The site on this Bacillales integrase mixes greasy side chains with charged ones, spread over helices, strands and loops. A 65-residue minibinder has to cover the nonpolar patches without stranding the polar groups beside them. All structures and binding effects here are computed, not measured.

Target: MTKQHNEKELYDIINSVVQAVGMRMTIKQDHSGINMSYNFIGHYVGFDAERLIEAKNELPHPPSIEVYVKTMTLHELGHAVDREALQSSLPRTIEIFTMKKQHSLQEIYLHEHLLSMLLEEHHMNIQFEQTAWENAWALNHKHHLVSDEDFDYIKHYSLATYKKLYDQDLQAYHHLLNQLVPQLA

Starting binder: LKEFLDALRRDAASSSNGKHSLENLRQELKDVLSRPRRRGGESSPEDQIARKWALMMLSIVEAAM

In silico complex, binder last:
Amino acid sequence: MTKQHNEKELYDIINSVVQAVGMRMTIKQDHSGINMSYNFIGHYVGFDAERLIEAKNELPHPPSIEVYVKTMTLHELGHAVDREALQSSLPRTIEIFTMKKQHSLQEIYLHEHLLSMLLEEHHMNIQFEQTAWENAWALNHKHHLVSDEDFDYIKHYSLATYKKLYDQDLQAYHHLLNQLVPQLA
Amino acid sequence: LKEFLDALRRDAASSSNGKHSLENLRQELKDVLSRPRRRGGESSPEDQIARKWALMMLSIVEAAM
Repeated sequence: MTKQHNEKELYDIINSVVQAVGMRMTIKQDHSGINMSYNFIGHYVGFDAERLIEAKNELPHPPSIEVYVKTMTLHELGHAVDREALQSSLPRTIEIFTMKKQHSLQEIYLHEHLLSMLLEEHHMNIQFEQTAWENAWALNHKHHLVSDEDFDYIKHYSLATYKKLYDQDLQAYHHLLNQLVPQLA
Repeated sequence: LKEFLDALRRDAASSSNGKHSLENLRQELKDVLSRPRRRGGESSPEDQIARKWALMMLSIVEAAM
């Protein structure tokens, strides 16, 4: 099984999905280290070809590059459906970023208010990922680009990453709250 | 969005170090995106999220410049 993929091949797969869905979308190749992204500021899908191939091979049972790229493209178009909501979230996202620049992770983990902001950010990220996958499912259902089995497998692995980060910080938050409860009594 | 970009431009223009600060933030964001991914064929979840955020913020900063 050859894995020789060039940037043009990956671009063509992404473009085939964009055209099949019928959404106006610019596609940009970059070297960001991010497999694929939707940029709601500039309204474009970005991809890093090397990272995209790596990300596919990180799945326990890697699908074909065509299946993986089609599914991830649908996911990014799912974000595009939510563009207005993404734009509306920007002020709070910047506020949380500003907090994260002013405090170390150790500091954040010691203060309930700061950690709650970090949890809020994770919750927003998970919600946007979930709605993006719901939108992607609807697009795939309409256009029949990827089998339901392959779609669900890739979705599950993608969401698990976000949930893992959230669970880690949530455990720290509960630990902090447990230390405070005896003092309130 | 437009109001946020306008505010960022005003802050950069009115500060004695505003233009310098915006360029510094741009460089910080580019530095995040230029870092090698972790050796071992696996990207940490924190690294992926940081890169996505940095790419978005870089887009915002460059639009303000």

Every mutation is in the binder, and each mutant is built on and compared with the baseline, the best design so far.

Serine 44 to alanine changes helix 3 of the starting binder, which cannot be placed reliably on the target. The mutant shows better predicted binding and becomes the baseline. Ala44 only grazes target Arg51 and Glu58, so alanine's preference for helices may matter more than contact.

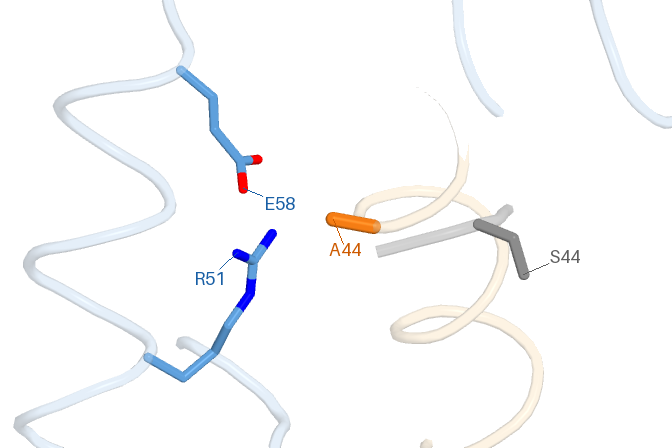
Serine 44 (gray, old) to alanine (orange, new), with target Arg51 and Glu58 in blue. Throughout, dashed lines are the polar contacts of just the one model drawn; some don't hold up in repeat predictions, and the text doesn't count them.

Alanine 7 to glutamine alters a helix 1 residue with no lasting target contact. In the prediction, it matches the baseline and is set aside. Gln7 finds no partner either, although binder Phe4 now meets target Leu90 and Pro91.

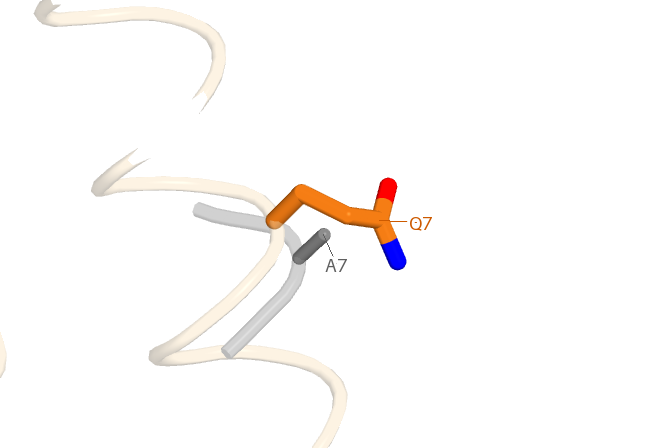
Alanine 7 to glutamine, with no target residue near enough to draw.

Arginine 51 to threonine replaces a helix 3 residue that hydrogen-bonds to the target's Ser32 backbone and lies against Gly33 and Ile34. The computed verdict is destabilizing for binding. No dependable pose remains, perhaps because threonine cannot reach that loop.

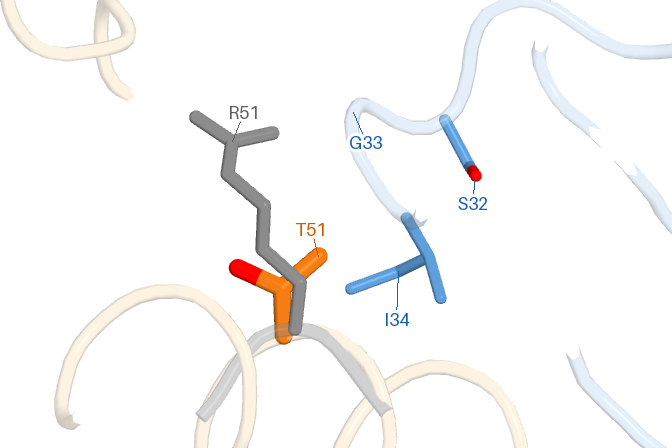
Arginine 51 to threonine, with target Ser32, Gly33 and Ile34.

Lysine 52 to tryptophan and serine 59 to arginine come together in helix 3. Lys52 rests on target Ile34, while Ser59 hydrogen-bonds to target Asn39 and touches Ile41. The mutant shows poorer predicted binding. Its placement is uncertain, and either larger side chain could crowd the interface.

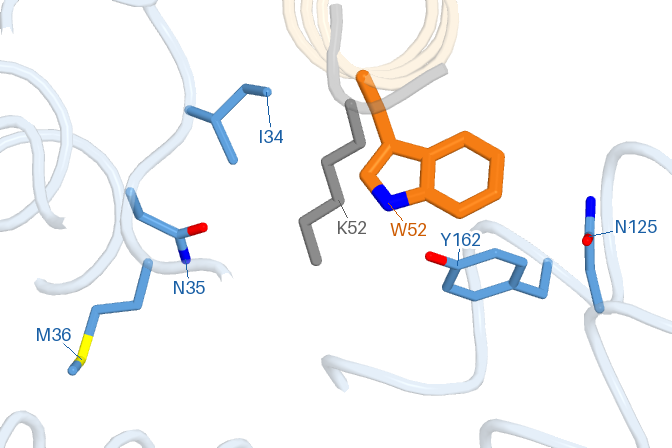
Lysine 52 to tryptophan, with target Ile34, Asn35, Met36, Asn125 and Tyr162.

Glutamate 28 to tryptophan and leucine 29 to methionine alter helix 2, where Glu28 pairs with target Lys101 and Leu29 skims target Phe97. The modelled pair stands level with the baseline. Trp28 covers target Phe97 and Lys101, Met29 stays marginal, and binder Glu42 pairs with target Lys164. These gains may just offset the lost salt bridge.

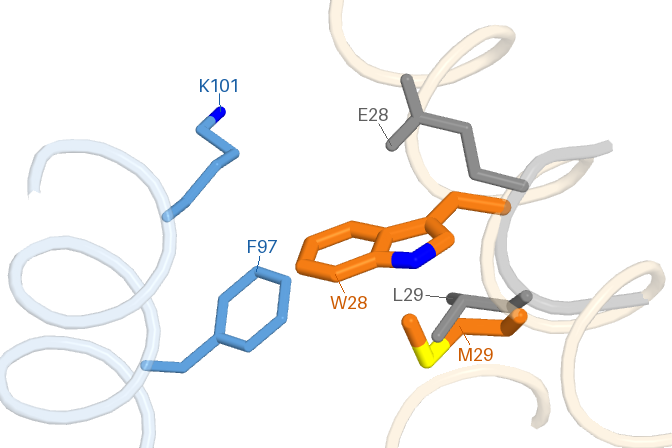
Glutamate 28 to tryptophan and leucine 29 to methionine, with target Phe97 and Lys101.

Valine 32 to isoleucine enlarges a helix 2 residue that lacks a steady target partner. The predicted effect is neutral. Ile32 also lacks one, which probably explains the indifference.

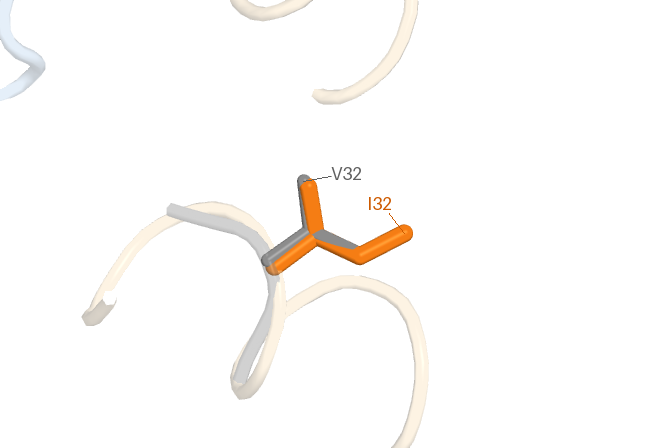
Valine 32 to isoleucine, with no target residue within drawing range.

Isoleucine 49 to leucine accompanies tryptophan 53 to tyrosine in helix 3. Ile49 touches target Thr161, Tyr162 and Leu165, and Trp53 touches target Thr93, Glu121 and Asn125. The mutant shows far better predicted binding, and both mutations are kept. Leu49 lets go of target Leu165, Tyr53 lies against target Phe97 and hydrogen-bonds to Lys100, and binder Glu42 bridges to target Lys164. A smaller ring with a hydroxyl may suit this mixed surface, but neither mutation can be credited alone.

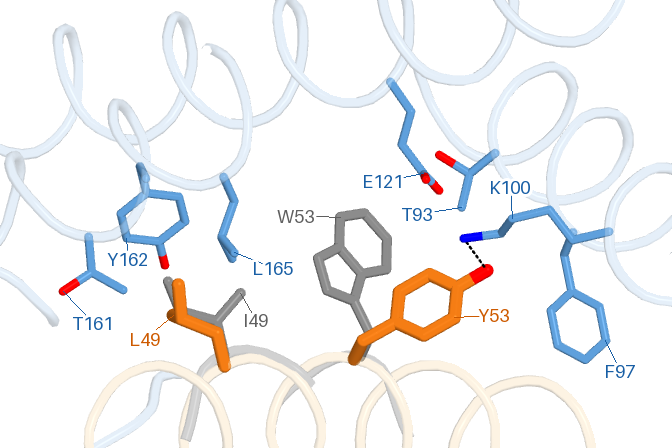
Tryptophan 53 to tyrosine and isoleucine 49 to leucine, with target residues including Phe97, Lys100, Thr161 and Tyr162.

Arginine 37 to tyrosine replaces a loop residue that touches target Gly33 and forms salt bridges with Glu50 and Glu54, close to the like charge of target Arg51. It is predicted to underperform the baseline. Tyr37 meets target Gly33 and Arg51 and hydrogen-bonds to Glu54, while binder Gln48 loses hydrogen bonds to target Asn35 and Arg51. The salt bridges appear to outweigh the nearby repulsion.

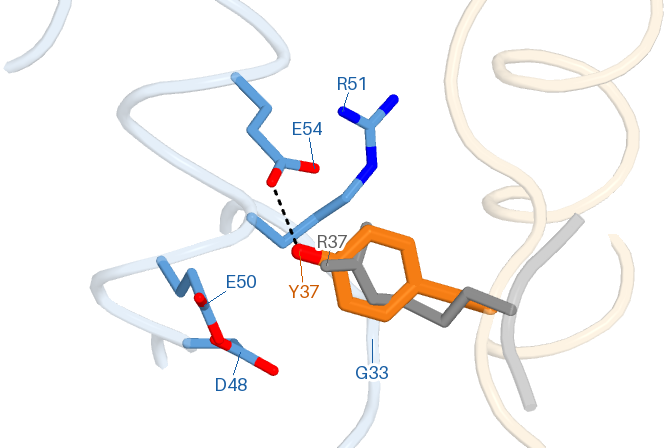
Arginine 37 to tyrosine, with target Gly33, Asp48, Glu50, Arg51 and Glu54.

Arginine 51 to glutamate and methionine 56 to phenylalanine change helix 3 contacts with the target's Ser32 loop and Phe40, respectively. The computed verdict is strongly destabilizing. No clear pose emerges. Losing the loop hydrogen bond is a plausible cause, though the rigid new ring may contribute.

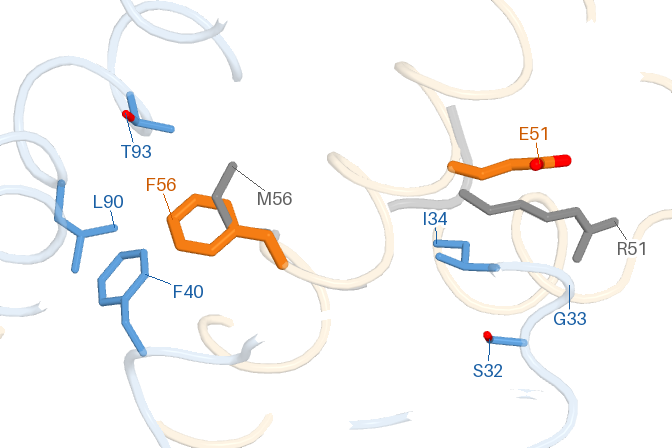
Methionine 56 to phenylalanine and arginine 51 to glutamate, with target residues including Ser32, Ile34 and Phe40.

Proline 45 to alanine changes an early helix 3 residue resting on target Thr161. The mutant shows essentially unchanged predicted binding. Ala45 keeps that contact, so the proline ring seems dispensable.

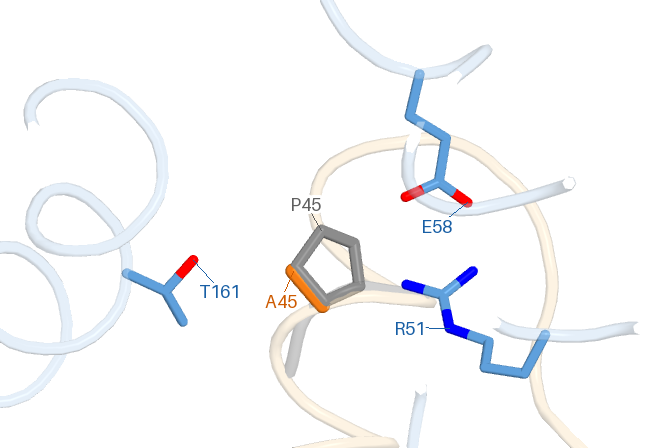
Proline 45 to alanine, with target Arg51, Glu58 and Thr161.

Arginine 51 to proline comes with leucine 55 to isoleucine, and both old residues touch target Ile34 from helix 3. In the model, the pair falls far below the baseline. The binder has no settled placement. Proline cannot donate arginine's hydrogen bond and probably distorts the helix, though its share is not isolated.

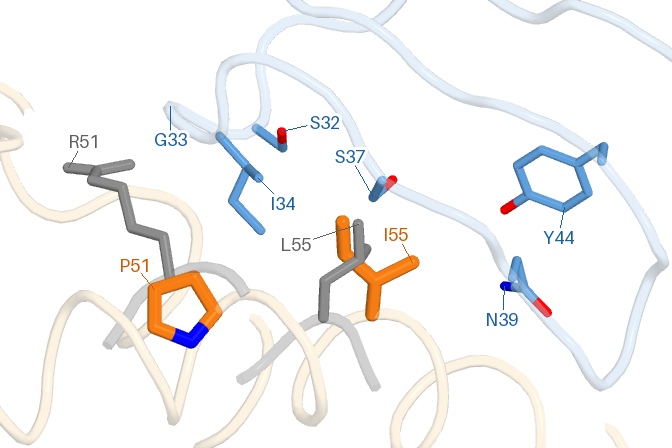
Leucine 55 to isoleucine and arginine 51 to proline, with target residues including Ser32, Gly33 and Ile34.

Leucine 55 to isoleucine alone reshapes that contact with target Ile34. The predicted effect is destabilizing. Ile55 keeps target Ile34 and adds Ser32, so the contacts do not explain the loss. Branching next to the backbone may suit the helix less well.

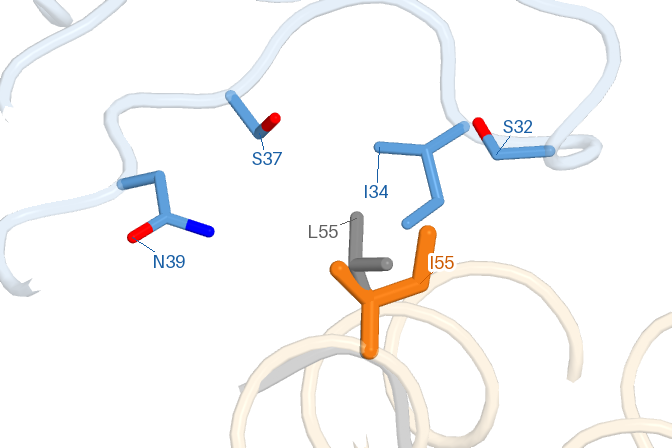
Leucine 55 to isoleucine, with target Ser32, Ile34, Ser37 and Asn39.

Alanine 44 to tryptophan joins arginine 51 to leucine. Ala44 brushes target Arg51 and Glu58, while the binder's own Arg51 holds the target's Ser32 loop. The mutant shows far poorer predicted binding. Its pose is unresolved, as in the other mutants lacking this arginine, although tryptophan's bulk could also hurt.

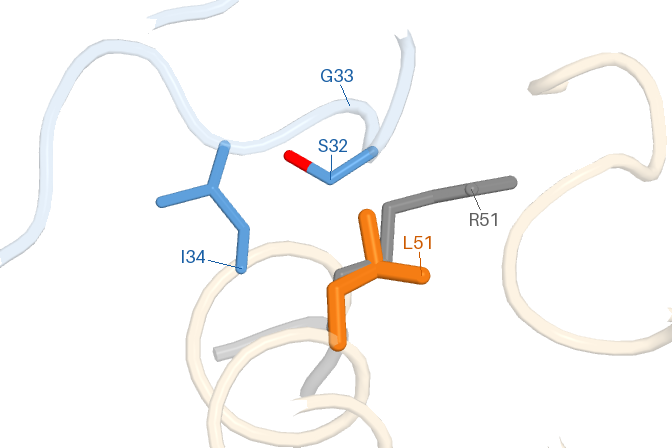
Arginine 51 to leucine, with target Ser32, Gly33 and Ile34.

Glutamine 48 to glutamate and leucine 49 to isoleucine are neighbors in helix 3. Gln48 touches target Ile34 and hydrogen-bonds to Asn35 and Arg51, and Leu49 touches target Thr161 and Tyr162. The pair is computed to underperform the baseline. Glu48 gains a salt bridge to target Arg51 and Ile49 regains target Leu165, but binder Glu42 loses its bridge to target Lys164. Partly burying a charge may be costly, or leucine may simply fit better.

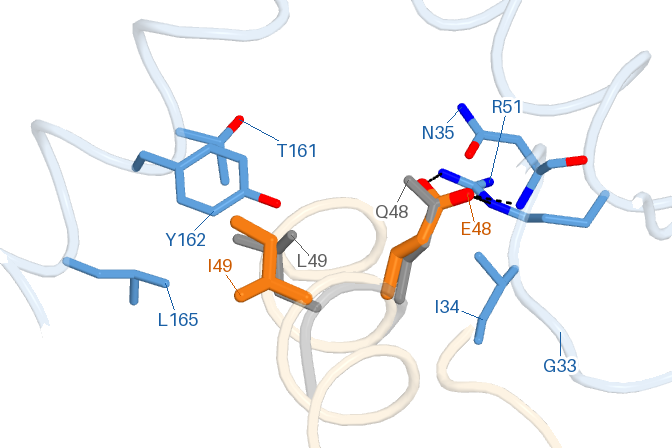
Glutamine 48 to glutamate and leucine 49 to isoleucine, with target residues including Asn35, Arg51, Tyr162 and Leu165.

Phenylalanine 4 to alanine accompanies alanine 7 to glutamine in helix 1. Phe4 grazes target Pro91 and Ile94, and Ala7 has no regular partner. The predicted verdict is stabilizing, and both enter the baseline. Ala4 settles against target Leu90 and Pro91, Gln7 stays free, and binder Asp11 and His20 gain packing against target Thr98 and Lys101, respectively. Less bulk may let the helix sit closer. Gln7 alone is neutral on an earlier baseline, but Ala4 is not tested separately.

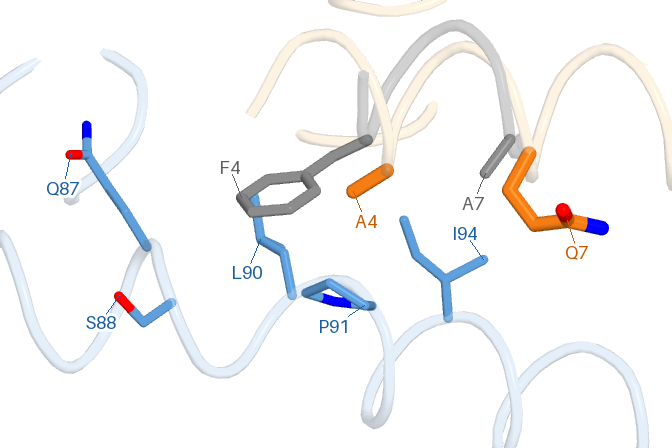
Phenylalanine 4 to alanine and alanine 7 to glutamine, with target residues including Leu90, Pro91 and Ile94.

Arginine 37 to glutamate is paired with isoleucine 60 to tryptophan. Arg37 bridges to target Glu50 and Glu54, and Ile60, in helix 3, sits among target Ile41, Leu90 and Ile94. The modelled mutant trails the baseline by a wide margin. It has no trustworthy pose, and charge repulsion, crowding or both could be responsible.

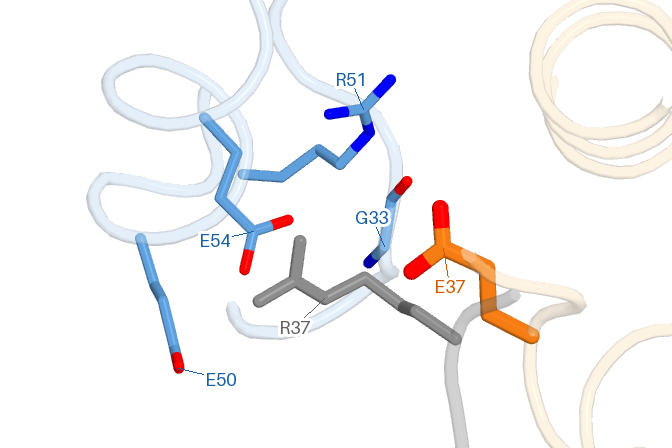
Arginine 37 to glutamate, with target Gly33, Glu50, Arg51 and Glu54.

Aspartate 11 to phenylalanine replaces a helix 1 residue that touches and hydrogen-bonds to target Thr98. The computed effect is stabilizing, and the mutant becomes the baseline. Phe11 spreads across target Thr98, Lys101 and Gln102, while binder Gln7 gains target Pro91 and binder Leu29 gains target Phe97. The broader packing apparently repays the lost hydrogen bond.

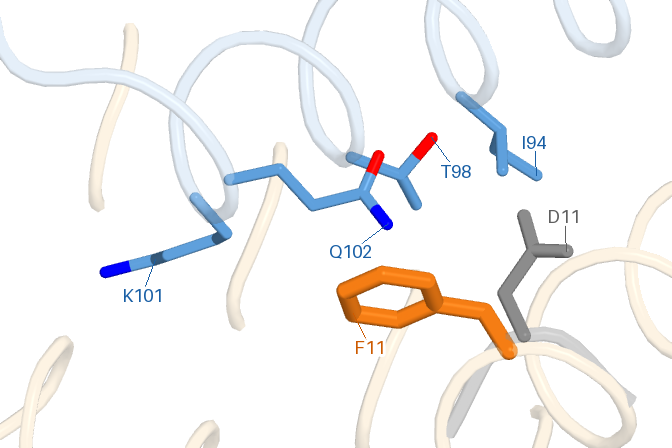
Aspartate 11 to phenylalanine, with target Ile94, Thr98, Lys101 and Gln102.

Phenylalanine 11 to valine swaps the ring on target Thr98, Lys101 and Gln102 for a small branched group. The mutant shows poorer predicted binding. Val11 reaches only target Thr98, binder Leu8 and Leu29 leave target Phe97, and binder His20 loses its hydrogen bond to the target's Lys101 backbone. Greasiness without reach seems insufficient.

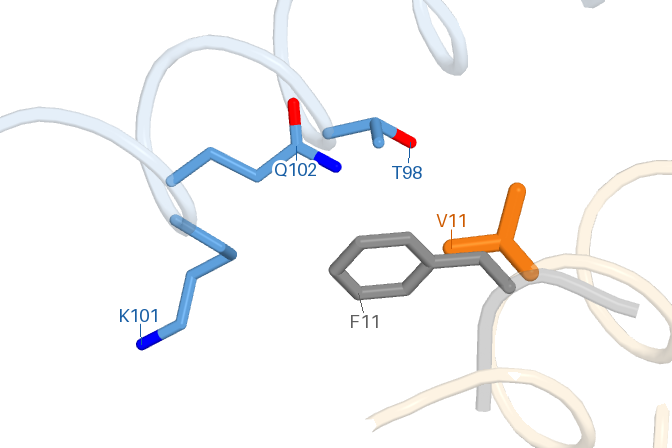
Phenylalanine 11 to valine, with target Thr98, Lys101 and Gln102.

The best design overall carries Ala4, Gln7, Phe11, Ala44, Leu49 and Tyr53, and is predicted to bind far better than the start.

Final binder: LKEALDQLRRFAASSSNGKHSLENLRQELKDVLSRPRRRGGESAPEDQLARKYALMMLSIVEAAM

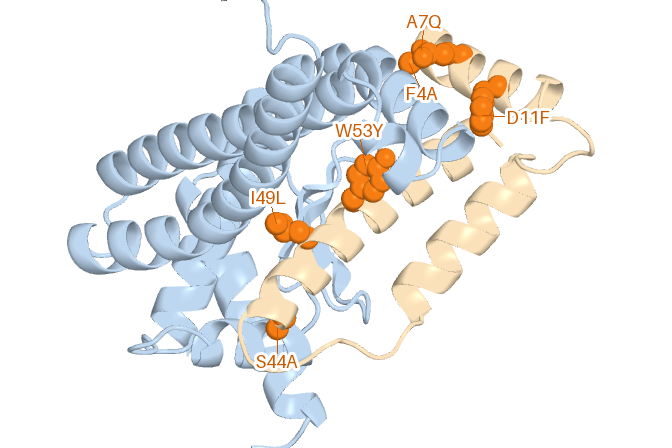
The final complex, with the target pale blue, the binder pale orange and side chains that differ from the start as orange spheres.

The predictions favor a binder that holds the target's polar groups while covering its helical face. Binder Arg51 supplies a long hydrogen-bond donor for the target's Ser32 backbone, Arg37 a positive charge for target Glu50 and Glu54, and Gln48 an amide for target Asn35 and Arg51. Packing favors a broad ring at binder position 11 and leucine over isoleucine at 55, and alanine is preferred to serine at 44. Leu49 with Tyr53, and Ala4 with Gln7, are supported as pairs. Binder positions 28, 29, 32 and 45 tolerate the changes tried. The predictions argue against replacing binder Arg37 or Arg51, against shrinking Phe11 and, less certainly because those mutations come in pairs, against bulkier side chains at binder positions 52, 56, 59 and 60.